# Minibinder design against glycine cleavage system H protein

Target, glycine cleavage system H protein (possibly one domain of it): MTTYYTKEHEWLRVDGDVATVGITAHAAEELGEIVFFEVTAQGAIKQGDSAAVVESVKAASDIYAPVNGEVVEANPALADDPSLINSAPEADGWMFTMRLADAAQLDDLLDAEAYKALIG

Starting design, an 87-residue minibinder: RSRRSLERLKRRMREVVRKAMEELRERGIRDRGAFEEIERELEEIMRKVRDERELRKRFREILRRIRRMWQEAEERRRRWRRRRRRR

A model of the two together, with the target as the first chain:
């Protein structure tokens, strides 16, 4: 199981041809308390498409697909308690799963060391 | 979505909005008319809305109003801090 990152502060945890997607603790901290979350994409998505929306009292942000694929499941716990994104962004606060279309796209993403360097 | 689940979601959203308004008051936002309008909208939602999609749509509209108030307060605070640093 391998975790990749985007410059837009999404993480992608790959297990075979299925990946789990969320936002990093850094992103969750910048947004503040999340009070609304919705997966807006269904089925096929392209890298960079908006797949979900998060909103806090202070900000609203799109969550972008890290790679091409197909959305499989939205985290049902977030419908009732989106603040899981703040308390456990890289664990129980996962946002959606997707099936990967092209594993070669992972080569363009950041590993943990590169992401840590990005956020300083 | 069951009727019980929808009512639970409404109560959670109302709690979020009321907490946000209290935090605005603590930051010195004094627009009582705007707060009263938001409270009236919440009560209408609790009484009339029976559809989750409509609920989420109206909740987001309230959040946009609150967010604008937050942004206004934050801009005033940033200007105040810049002026003090020049001293």
């Amino acid at each position: 199981m391998t975790t990749y990152y985007t410059k837009e502060h999404e993480w992608l945890r790959v297990d075979g041809d299925v990946a789990t997607v969320g936002i990093t603790a850094h992103a969750a901290e910048e947004l503040g308390e999340i009070v609304f979350f919705e997966v807006t994409a269904q089925g096929a998505i392209k890298q960079g498409d908006s797949a979900a929306v998060v909103e806090s009292v202070k900000a609203a942000s799109d969550i972008y697909a890290p790679v091409n694929g197909e959305v499989v499941e939205a985290n049902p716990a977030l419908a009732d308690d989106p603040s899981l994104i703040n308390s456990a962004p890289e664990a129980d606060g996962w946002m959606f799963t997707m099936r990967l279309a092209d594993a070669a796209q992972l080569d363009d993403l950041l590993d943990a060391e590169a992401y840590k360097a990005l956020i300083g | 979505r069951s009727r019980r689940s929808l009512e639970r979601l409404k109560r959670r959203m109302r709690e979020v909005v009321r907490k946000a308004m209290e935090e605005l008051r603590e930051r010195g936002i004094r627009d009582r008319g705007a707060f009263e309008e938001i409270e009236r909208e919440l009560e209408e939602i609790m009484r009339k809305v029976r559809d989750e999609r409509e609920l989420r749509k109206r909740f987001r509209e309230i959040l946009r109003r609150i967010r604008r108030m937050w942004q206004e307060a934050e801009e005033r605070r940033r200007r105040w801090r810049r002026r003090r640093r020049r001293r």

The site centers on the target's strand residues Val35, Phe36 and Glu55 and its loop from Ser56 to Ala59. Binder helix 1 initially rests on target Val35 and Val57, with polar contacts to target Glu33 and Asp80. Helix 3 covers target Phe36, Glu55 and the loop. Below, target residues are labeled as such, and all others belong to the binder.

Structures and outcomes alike are computed rather than measured, so every binding effect is a prediction.

## Helix 3 and the edges of the site

Trial 1 combines Leu63Ile and Trp70Glu. Leu63 rests on target Val35, and Trp70 grazes target Val57. Together the replacements decrease the binder's predicted affinity and are dropped. No reliable pose emerges, so contacts cannot show whether isoleucine's branching near the backbone or the loss of the aromatic ring is responsible.

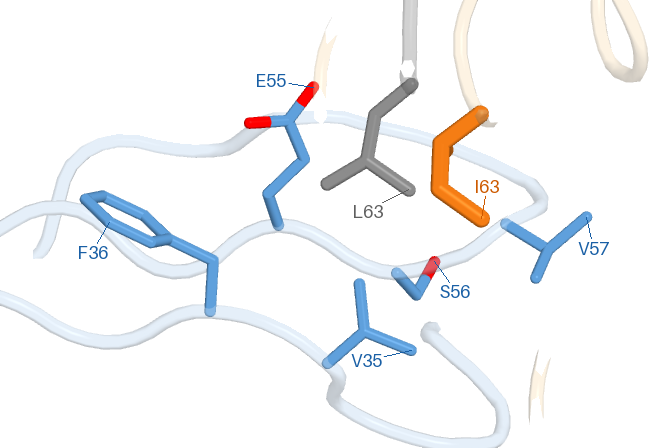
Leu63Ile near target Val35, Phe36 and Glu55, with the old side chain gray, the new one orange and target residues blue. In every panel, a dashed line is a polar contact in that particular model; the discussion ignores those that don't recur across predictions.

Trial 2 makes Arg1Ala and Arg67Phe. Arg1 has no lasting contact, while Arg67 forms a salt bridge with target Glu55, hydrogen-bonds to the backbone of target Ser56 and lies against target Lys58 and Ala59. The predicted verdict is much worse binding, with no dependable pose. The likely cause is that phenylalanine can supply neither of Arg67's polar interactions.

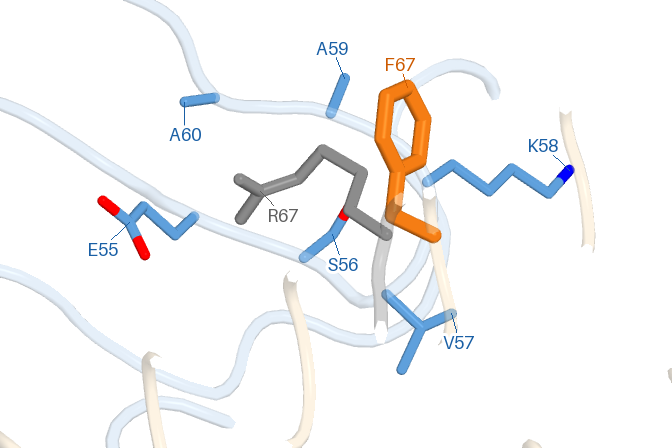
Arg67Phe beside target Glu55 through Ala60.

Trial 3 pairs Leu9Phe with Gln71His. Leu9 just reaches target Ala79, and Gln71 has no regular partner. The prediction flags an affinity gain, and both replacements are kept. Phe9 still only brushes target Ala79, His71 lightly touches target Lys58, and Arg12 loses its hydrogen bond to the backbone of target Asp80. These contacts do not explain the gain.

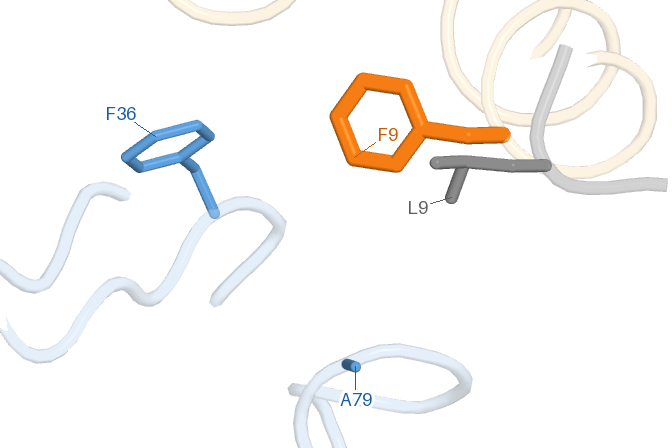
Leu9Phe with target Phe36 and Ala79.

Trial 4 introduces Arg67Ile and Trp70Tyr. Arg67 holds target Glu55 and the adjoining loop, while Trp70 now leans on target Lys58. What this variant does to predicted binding is reduce it sharply, and it is set aside. No trustworthy pose results. As in trial 2, losing Arg67's charge and reach is a plausible cause, though the pair does not isolate it.

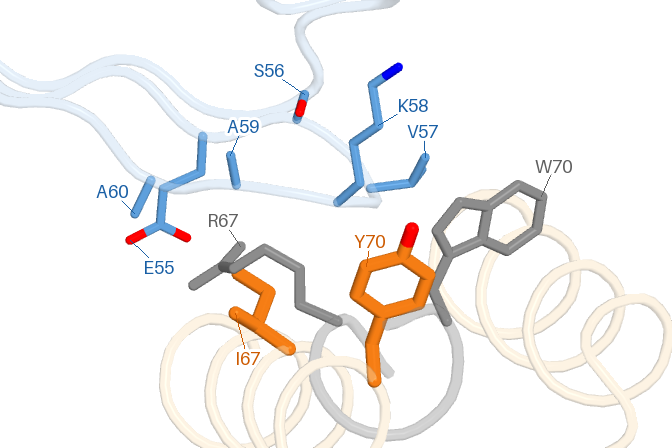
Arg67Ile and Trp70Tyr along target Glu55 through Ala60.

## The hydrophobic patch at target Val35, Phe36 and Val57

Trial 5 makes Glu15Asn and Ala20Ser. Glu15 has no stable contact, and Ala20 sits against target Val57. Carrying both, the binder is predicted to bind worse than the best design so far. Asn15 stays unengaged and Ser20 still meets target Val57. Met13 gains target Val35 and Leu63 gains target Val57, but Phe59 leaves target Phe36. A hydroxyl may be poorly suited to this nonpolar spot.

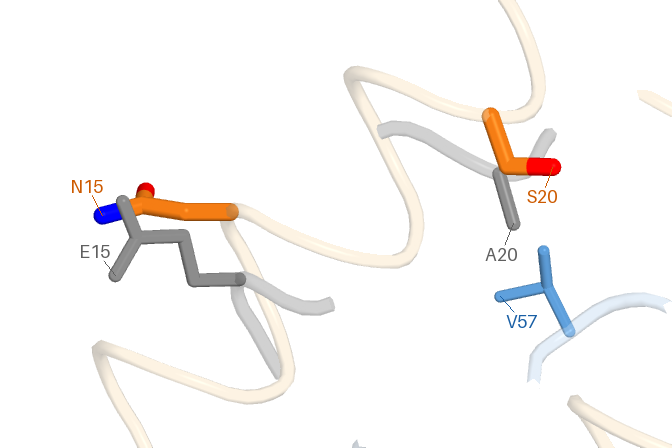
Ala20Ser and Glu15Asn with target Val57.

Trial 6 combines Val16Ala and Leu63Met, replacing residues that both rest on target Val35. Relative to the best design so far, the pair is predicted to favor complex formation strongly, and it is carried forward.

The pose shifts. Ala16 meets target Val35 and Phe36, Met63 lies along target Glu55, Arg12 reaches target Ala79 and Lys19 settles on target Val35. Ala20 eases off target Val57, Arg56 and Arg60 leave target Phe36, and Glu23 approaches the like-charged target Glu33. A smaller residue at 16 and a flexible one at 63 may let the helices seat better, but neither can be credited alone.

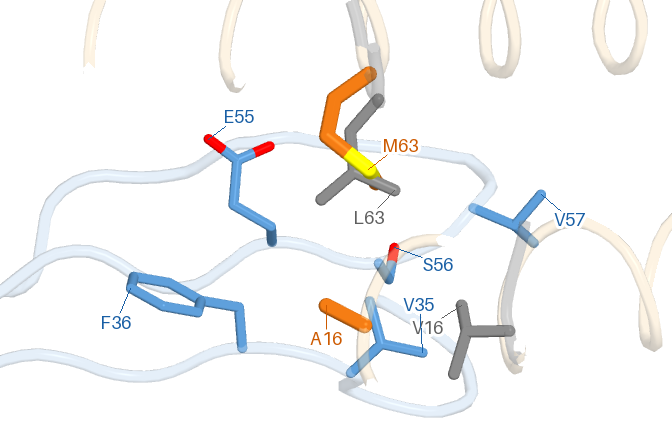
Leu63Met and Val16Ala around target Val35, Phe36 and Glu55.

Trial 7 makes Phe59Leu and Ile66Ala. Phe59 lies against target Phe36, and Ile66 skims target Val57. These changes greatly decrease the binder's predicted affinity and are not kept. Both new residues retain those contacts, and Arg56 gains target Glu38. The smaller side chains probably bury less nonpolar surface against the same partners.

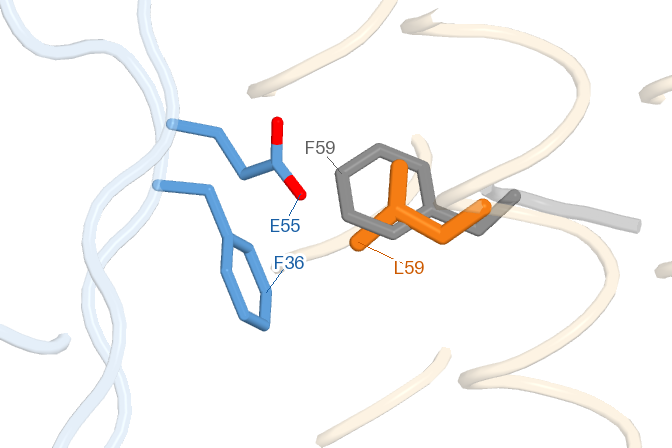
Phe59Leu beside target Phe36 and Glu55.

## Around target Glu55 and the adjoining loop

Trial 8 pairs Glu23Pro with Arg67Phe. Glu23 touches target Val57 near target Glu33, and Arg67 spans target Glu55, Ser56 and Lys58 through Ala60. The computed verdict is much worse binding, without a reliable pose. Arg67's polar bonds are again unavailable, and proline may also distort helix 1.

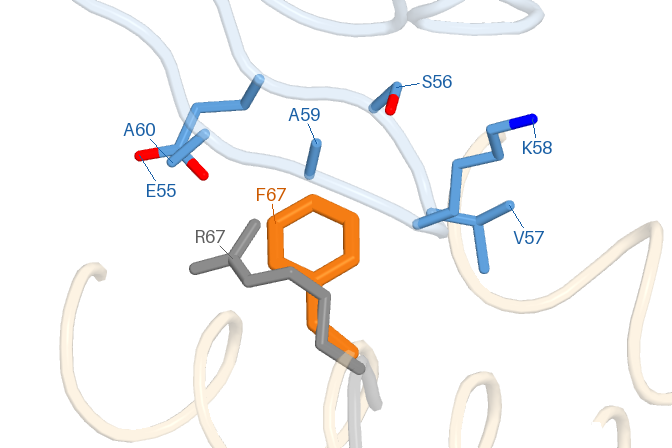
Arg67Phe, laid onto the earlier design's pose, with target Glu55 through Ala60.

Trial 9 combines Arg11Lys and Phe59Leu. Arg11 grazes target Asp80, and Phe59 contacts target Phe36. The prediction flags an affinity loss, so neither stays. Lys11 has no steady partner, Leu59 remains on target Phe36, and Arg56 and Ile66 pick up target Glu38 and Val57, respectively. Together with trial 7, this suggests that target Phe36 prefers an aromatic neighbor at 59.

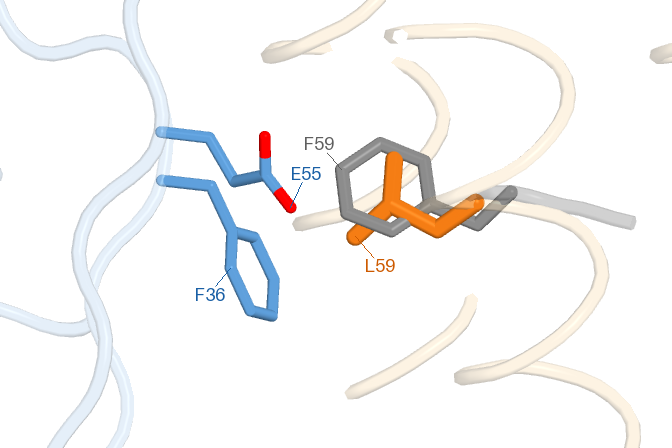
Phe59Leu with target Phe36 and Glu55.

Trial 10 makes Trp70Tyr alone, where the tryptophan covers target Val57 and Lys58. Its effect on predicted binding is to improve it, and Tyr70 is kept. Tyrosine holds the same partners, while Ile66 and Arg67 close onto target Val57. The smaller ring may let helix 3 sit nearer the loop. This also points to Arg67Ile as the problem in trial 4.

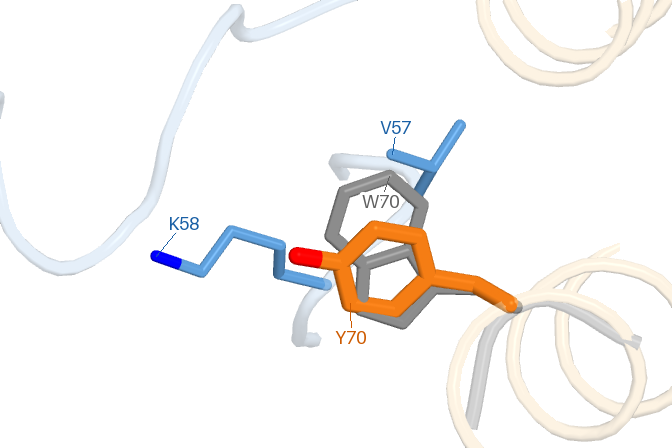
Trp70Tyr against target Val57 and Lys58.

Trial 11 introduces Lys19Thr and Ala20Leu. Lys19 rests on target Val35, and Ala20 lightly touches target Val35 and Val57. Carrying the pair, the binder is expected to bind far worse than the best design so far. Thr19 keeps its partner, Leu20 presses on target Val35, Ser56 and Val57, and Arg67 bonds to the backbone of target Ala59. Ile66 loses target Val57, suggesting that leucine wedges into a space too small for it.

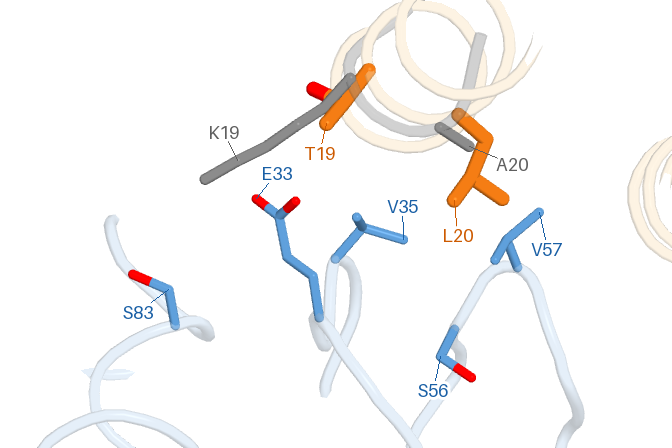
Ala20Leu and Lys19Thr near target Glu33, Val35, Ser56 and Val57.

Trial 12 makes Met63Tyr and Arg67Trp. Both old residues contact target Glu55, and Arg67 also follows the target loop. Relative to the best design so far, the pair is predicted to disfavor complex formation strongly. No convincing pose forms. The bulky rings cannot replace the salt bridge and may crowd the site.

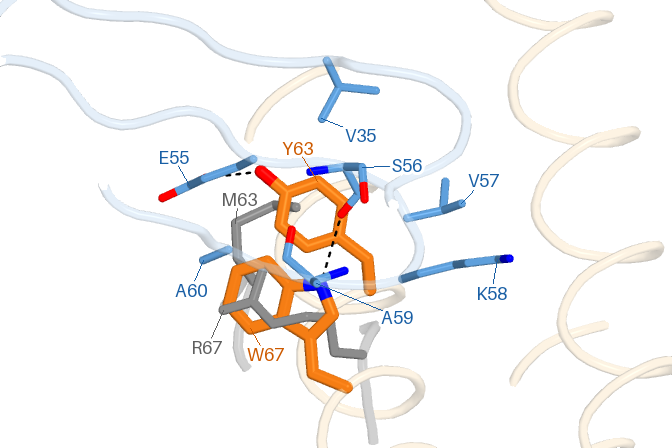
Arg67Trp and Met63Tyr with target Val35 and Glu55 through Ala60.

## Helix 1 beside target Glu33 and Val57

Trial 13 combines Glu23Leu and Arg27His. Glu23 sits on target Val57, close to the negative charge of target Glu33, while Arg27 has no lasting contact. The replacements increase the binder's predicted affinity, and both are kept. Leu23 nestles against target Glu33 and Val57, His27 stays unengaged, and Arg67 loses its hydrogen bond to target Ser56. Trading charge repulsion for nonpolar contact is a plausible explanation, although a contribution from His27 cannot be excluded.

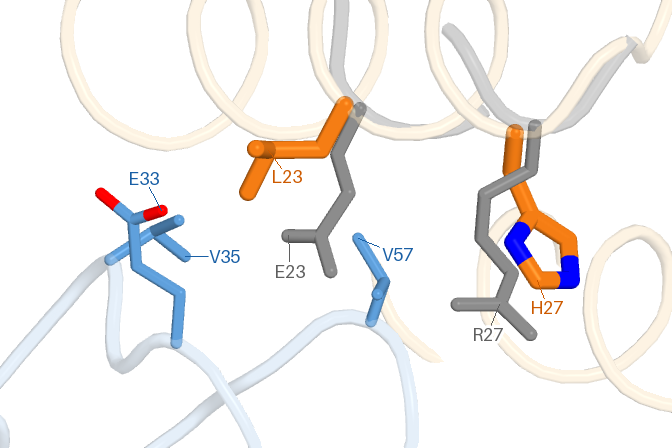
Glu23Leu and Arg27His with target Glu33, Val35 and Val57.

Trial 14 tests Ala20Gln alone, where alanine just reaches target Val35 and Val57. The predicted verdict is much worse binding, so Ala20 stays. Gln20 presses on both valines and hydrogen-bonds to the backbone of target Ser56 and Val57, but Phe59 loses target Glu55 and Ile66 loses target Val57. A large residue here appears to gain its own contacts by displacing helix 3.

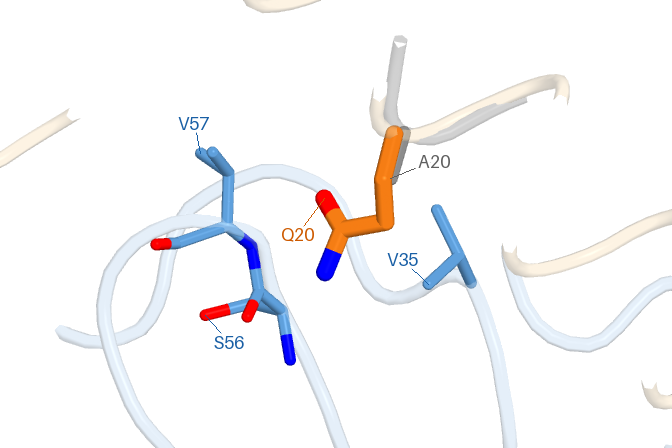
Ala20Gln beside target Val35, Ser56 and Val57.

## Around target Phe36, Glu38 and Ala79

Trial 15 makes Arg12Lys and Arg60Met. Arg12 lies on target Phe36 and Ala79 and hydrogen-bonds to the backbone of target Phe37, while Arg60 brushes target Glu55. The prediction flags essentially no change in affinity, and the pair is not adopted. Lys12 gives up only target Ala79, and Met60 has no steady contact. Lysine seems an adequate substitute, and Arg60 seems dispensable in this pose.

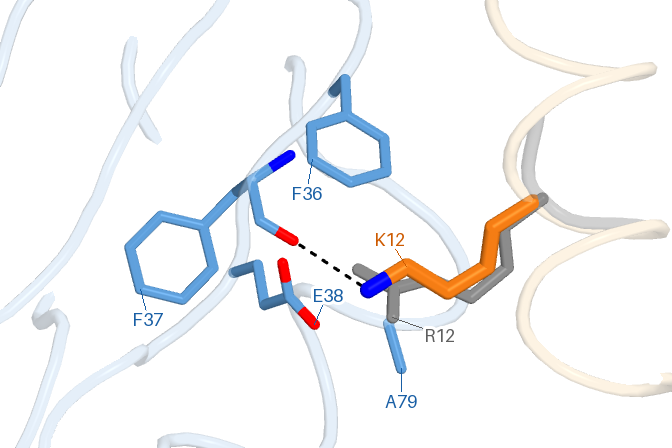
Arg12Lys with target Phe36, Phe37, Glu38 and Ala79.

Trial 16 pairs Ala20Leu with Arg56Glu. Ala20 skims target Val35 and Val57, and Arg56 forms a salt bridge with target Glu38. What the variant does to predicted binding is reduce it greatly, and it is dropped. Leu20 occupies both valines, Leu24 and Ile66 lose target Val57, and Glu56 finds no partner. Phe9 gains target Glu38, and Arg67 bonds to the backbone of target Ser56 and Ala59. Crowding at 20 and charge reversal at 56 may both outweigh those additions.

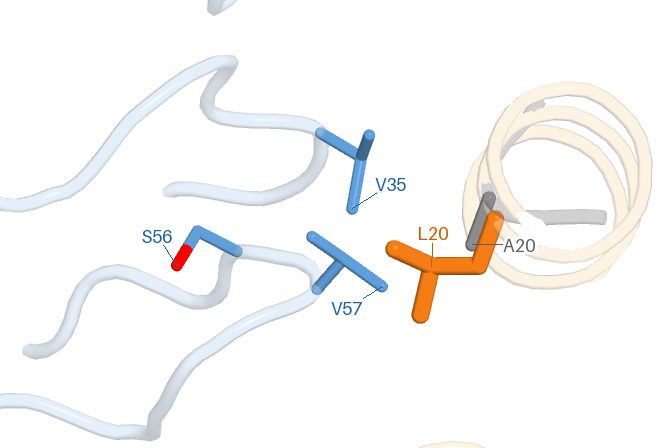
Ala20Leu near target Val35, Ser56 and Val57.

Trial 17 combines Arg12Lys and Tyr70Arg. Arg12 engages target Phe36, Phe37 and Ala79, and Tyr70 covers target Val57 and Lys58. Carrying both, the binder is predicted to bind worse than the best design so far. Lys12 behaves as before, Arg70 keeps tyrosine's partners, and Arg67 regains target Ser56. However, Leu24 leaves target Val57, and His71 loses a hydrogen bond to the backbone of target Lys58. Since Lys12 appears tolerated in trial 15, the likelier cause is replacing a ring with a positive charge beside target Lys58.

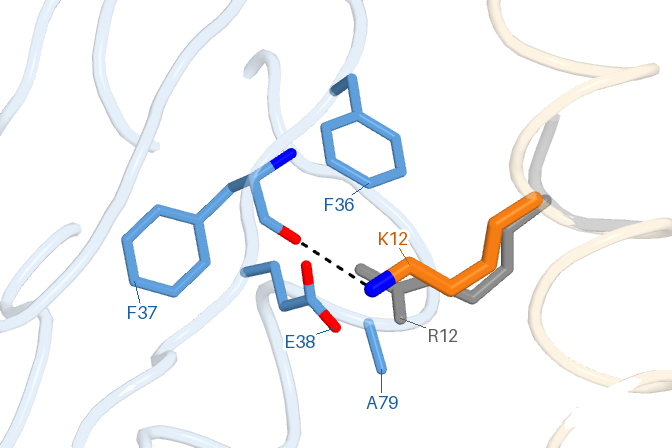
Arg12Lys beside target Phe36, Phe37, Glu38 and Ala79.

Trial 18 makes Ala16Gln and Met63Arg. Ala16 fits against target Val35 and Phe36, and Met63 against target Glu55. Relative to the best design so far, the pair is predicted to disfavor complex formation. Gln16 bonds to the backbone of target Ala79, Arg63 forms a salt bridge with target Glu55, and Arg63 and Met13 reach target Phe36. Phe9 and Phe59 lose that ring, and Lys19 loses target Val35. The new polar bonds apparently do not repay the disturbed packing.

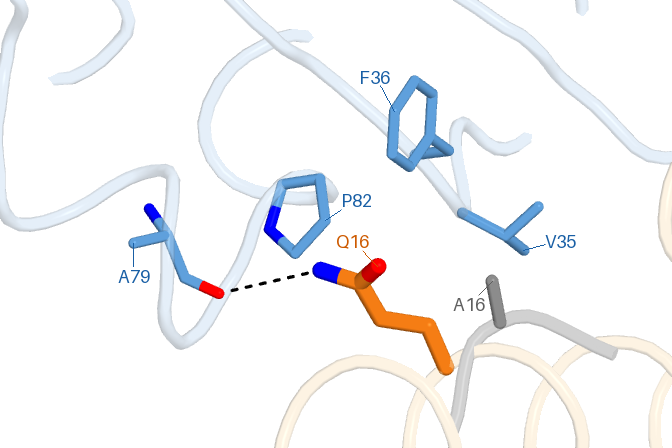
Ala16Gln among target Val35, Phe36, Ala79 and Pro82.

Trial 19 tests Arg12Tyr, where arginine touches target Phe36 and Ala79 and bonds to the backbone of target Phe37. The change leaves the binder's predicted affinity about the same and is not kept. Tyr12 preserves those contacts and adds a hydrogen bond to the backbone of target Leu78. Reach and hydrogen bonding therefore seem more important here than charge.

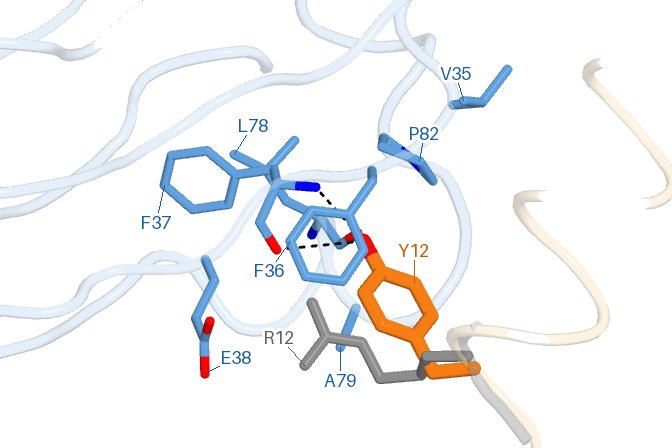
Arg12Tyr with target Phe36, Phe37, Leu78 and Ala79.

## The whole interface

The overall best design comes from trial 13 and is predicted to bind far better than the start, with a confidently modeled interface. It carries Leu9Phe, Val16Ala, Glu23Leu, Arg27His, Leu63Met, Trp70Tyr and Gln71His.

Final sequence: RSRRSLERFKRRMREAVRKAMELLREHGIRDRGAFEEIERELEEIMRKVRDERELRKRFREIMRRIRRMYHEAEERRRRWRRRRRRR

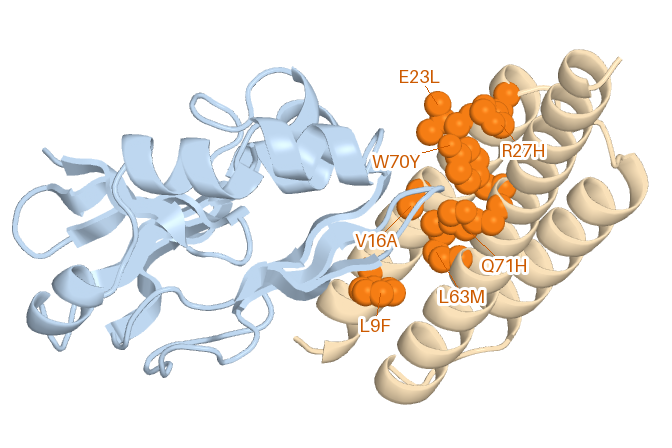
The final complex, with the target pale blue, the binder pale orange and side chains that differ from the start as orange spheres.

The predictions favor close nonpolar packing over target Val35, Phe36 and Val57. On helix 1, that means alanine at 16 and 20, flanked by Phe9 on target Phe36, Lys19 on target Val35, and Leu23 and Leu24 on target Val57. Position 12 accepts arginine, lysine or tyrosine, each long enough to bond to the backbone of target Phe37.

On helix 3, they favor an aromatic Phe59 against target Phe36, a flexible Met63 along target Glu55, and Ile66, Tyr70 and His71 at the target loop. Arg56 and Arg67 pair with target Glu38 and Glu55, respectively. Every variant lacking Arg67 is predicted to bind far worse, although each also carries another replacement.

They argue against bulky or polar residues at 20, smaller ones at 59, charged ones at 70, and acidic side chains facing target Glu33 or Glu38. Added contacts are not expected to help when they disturb the fit of the two helices on the hydrophobic patch.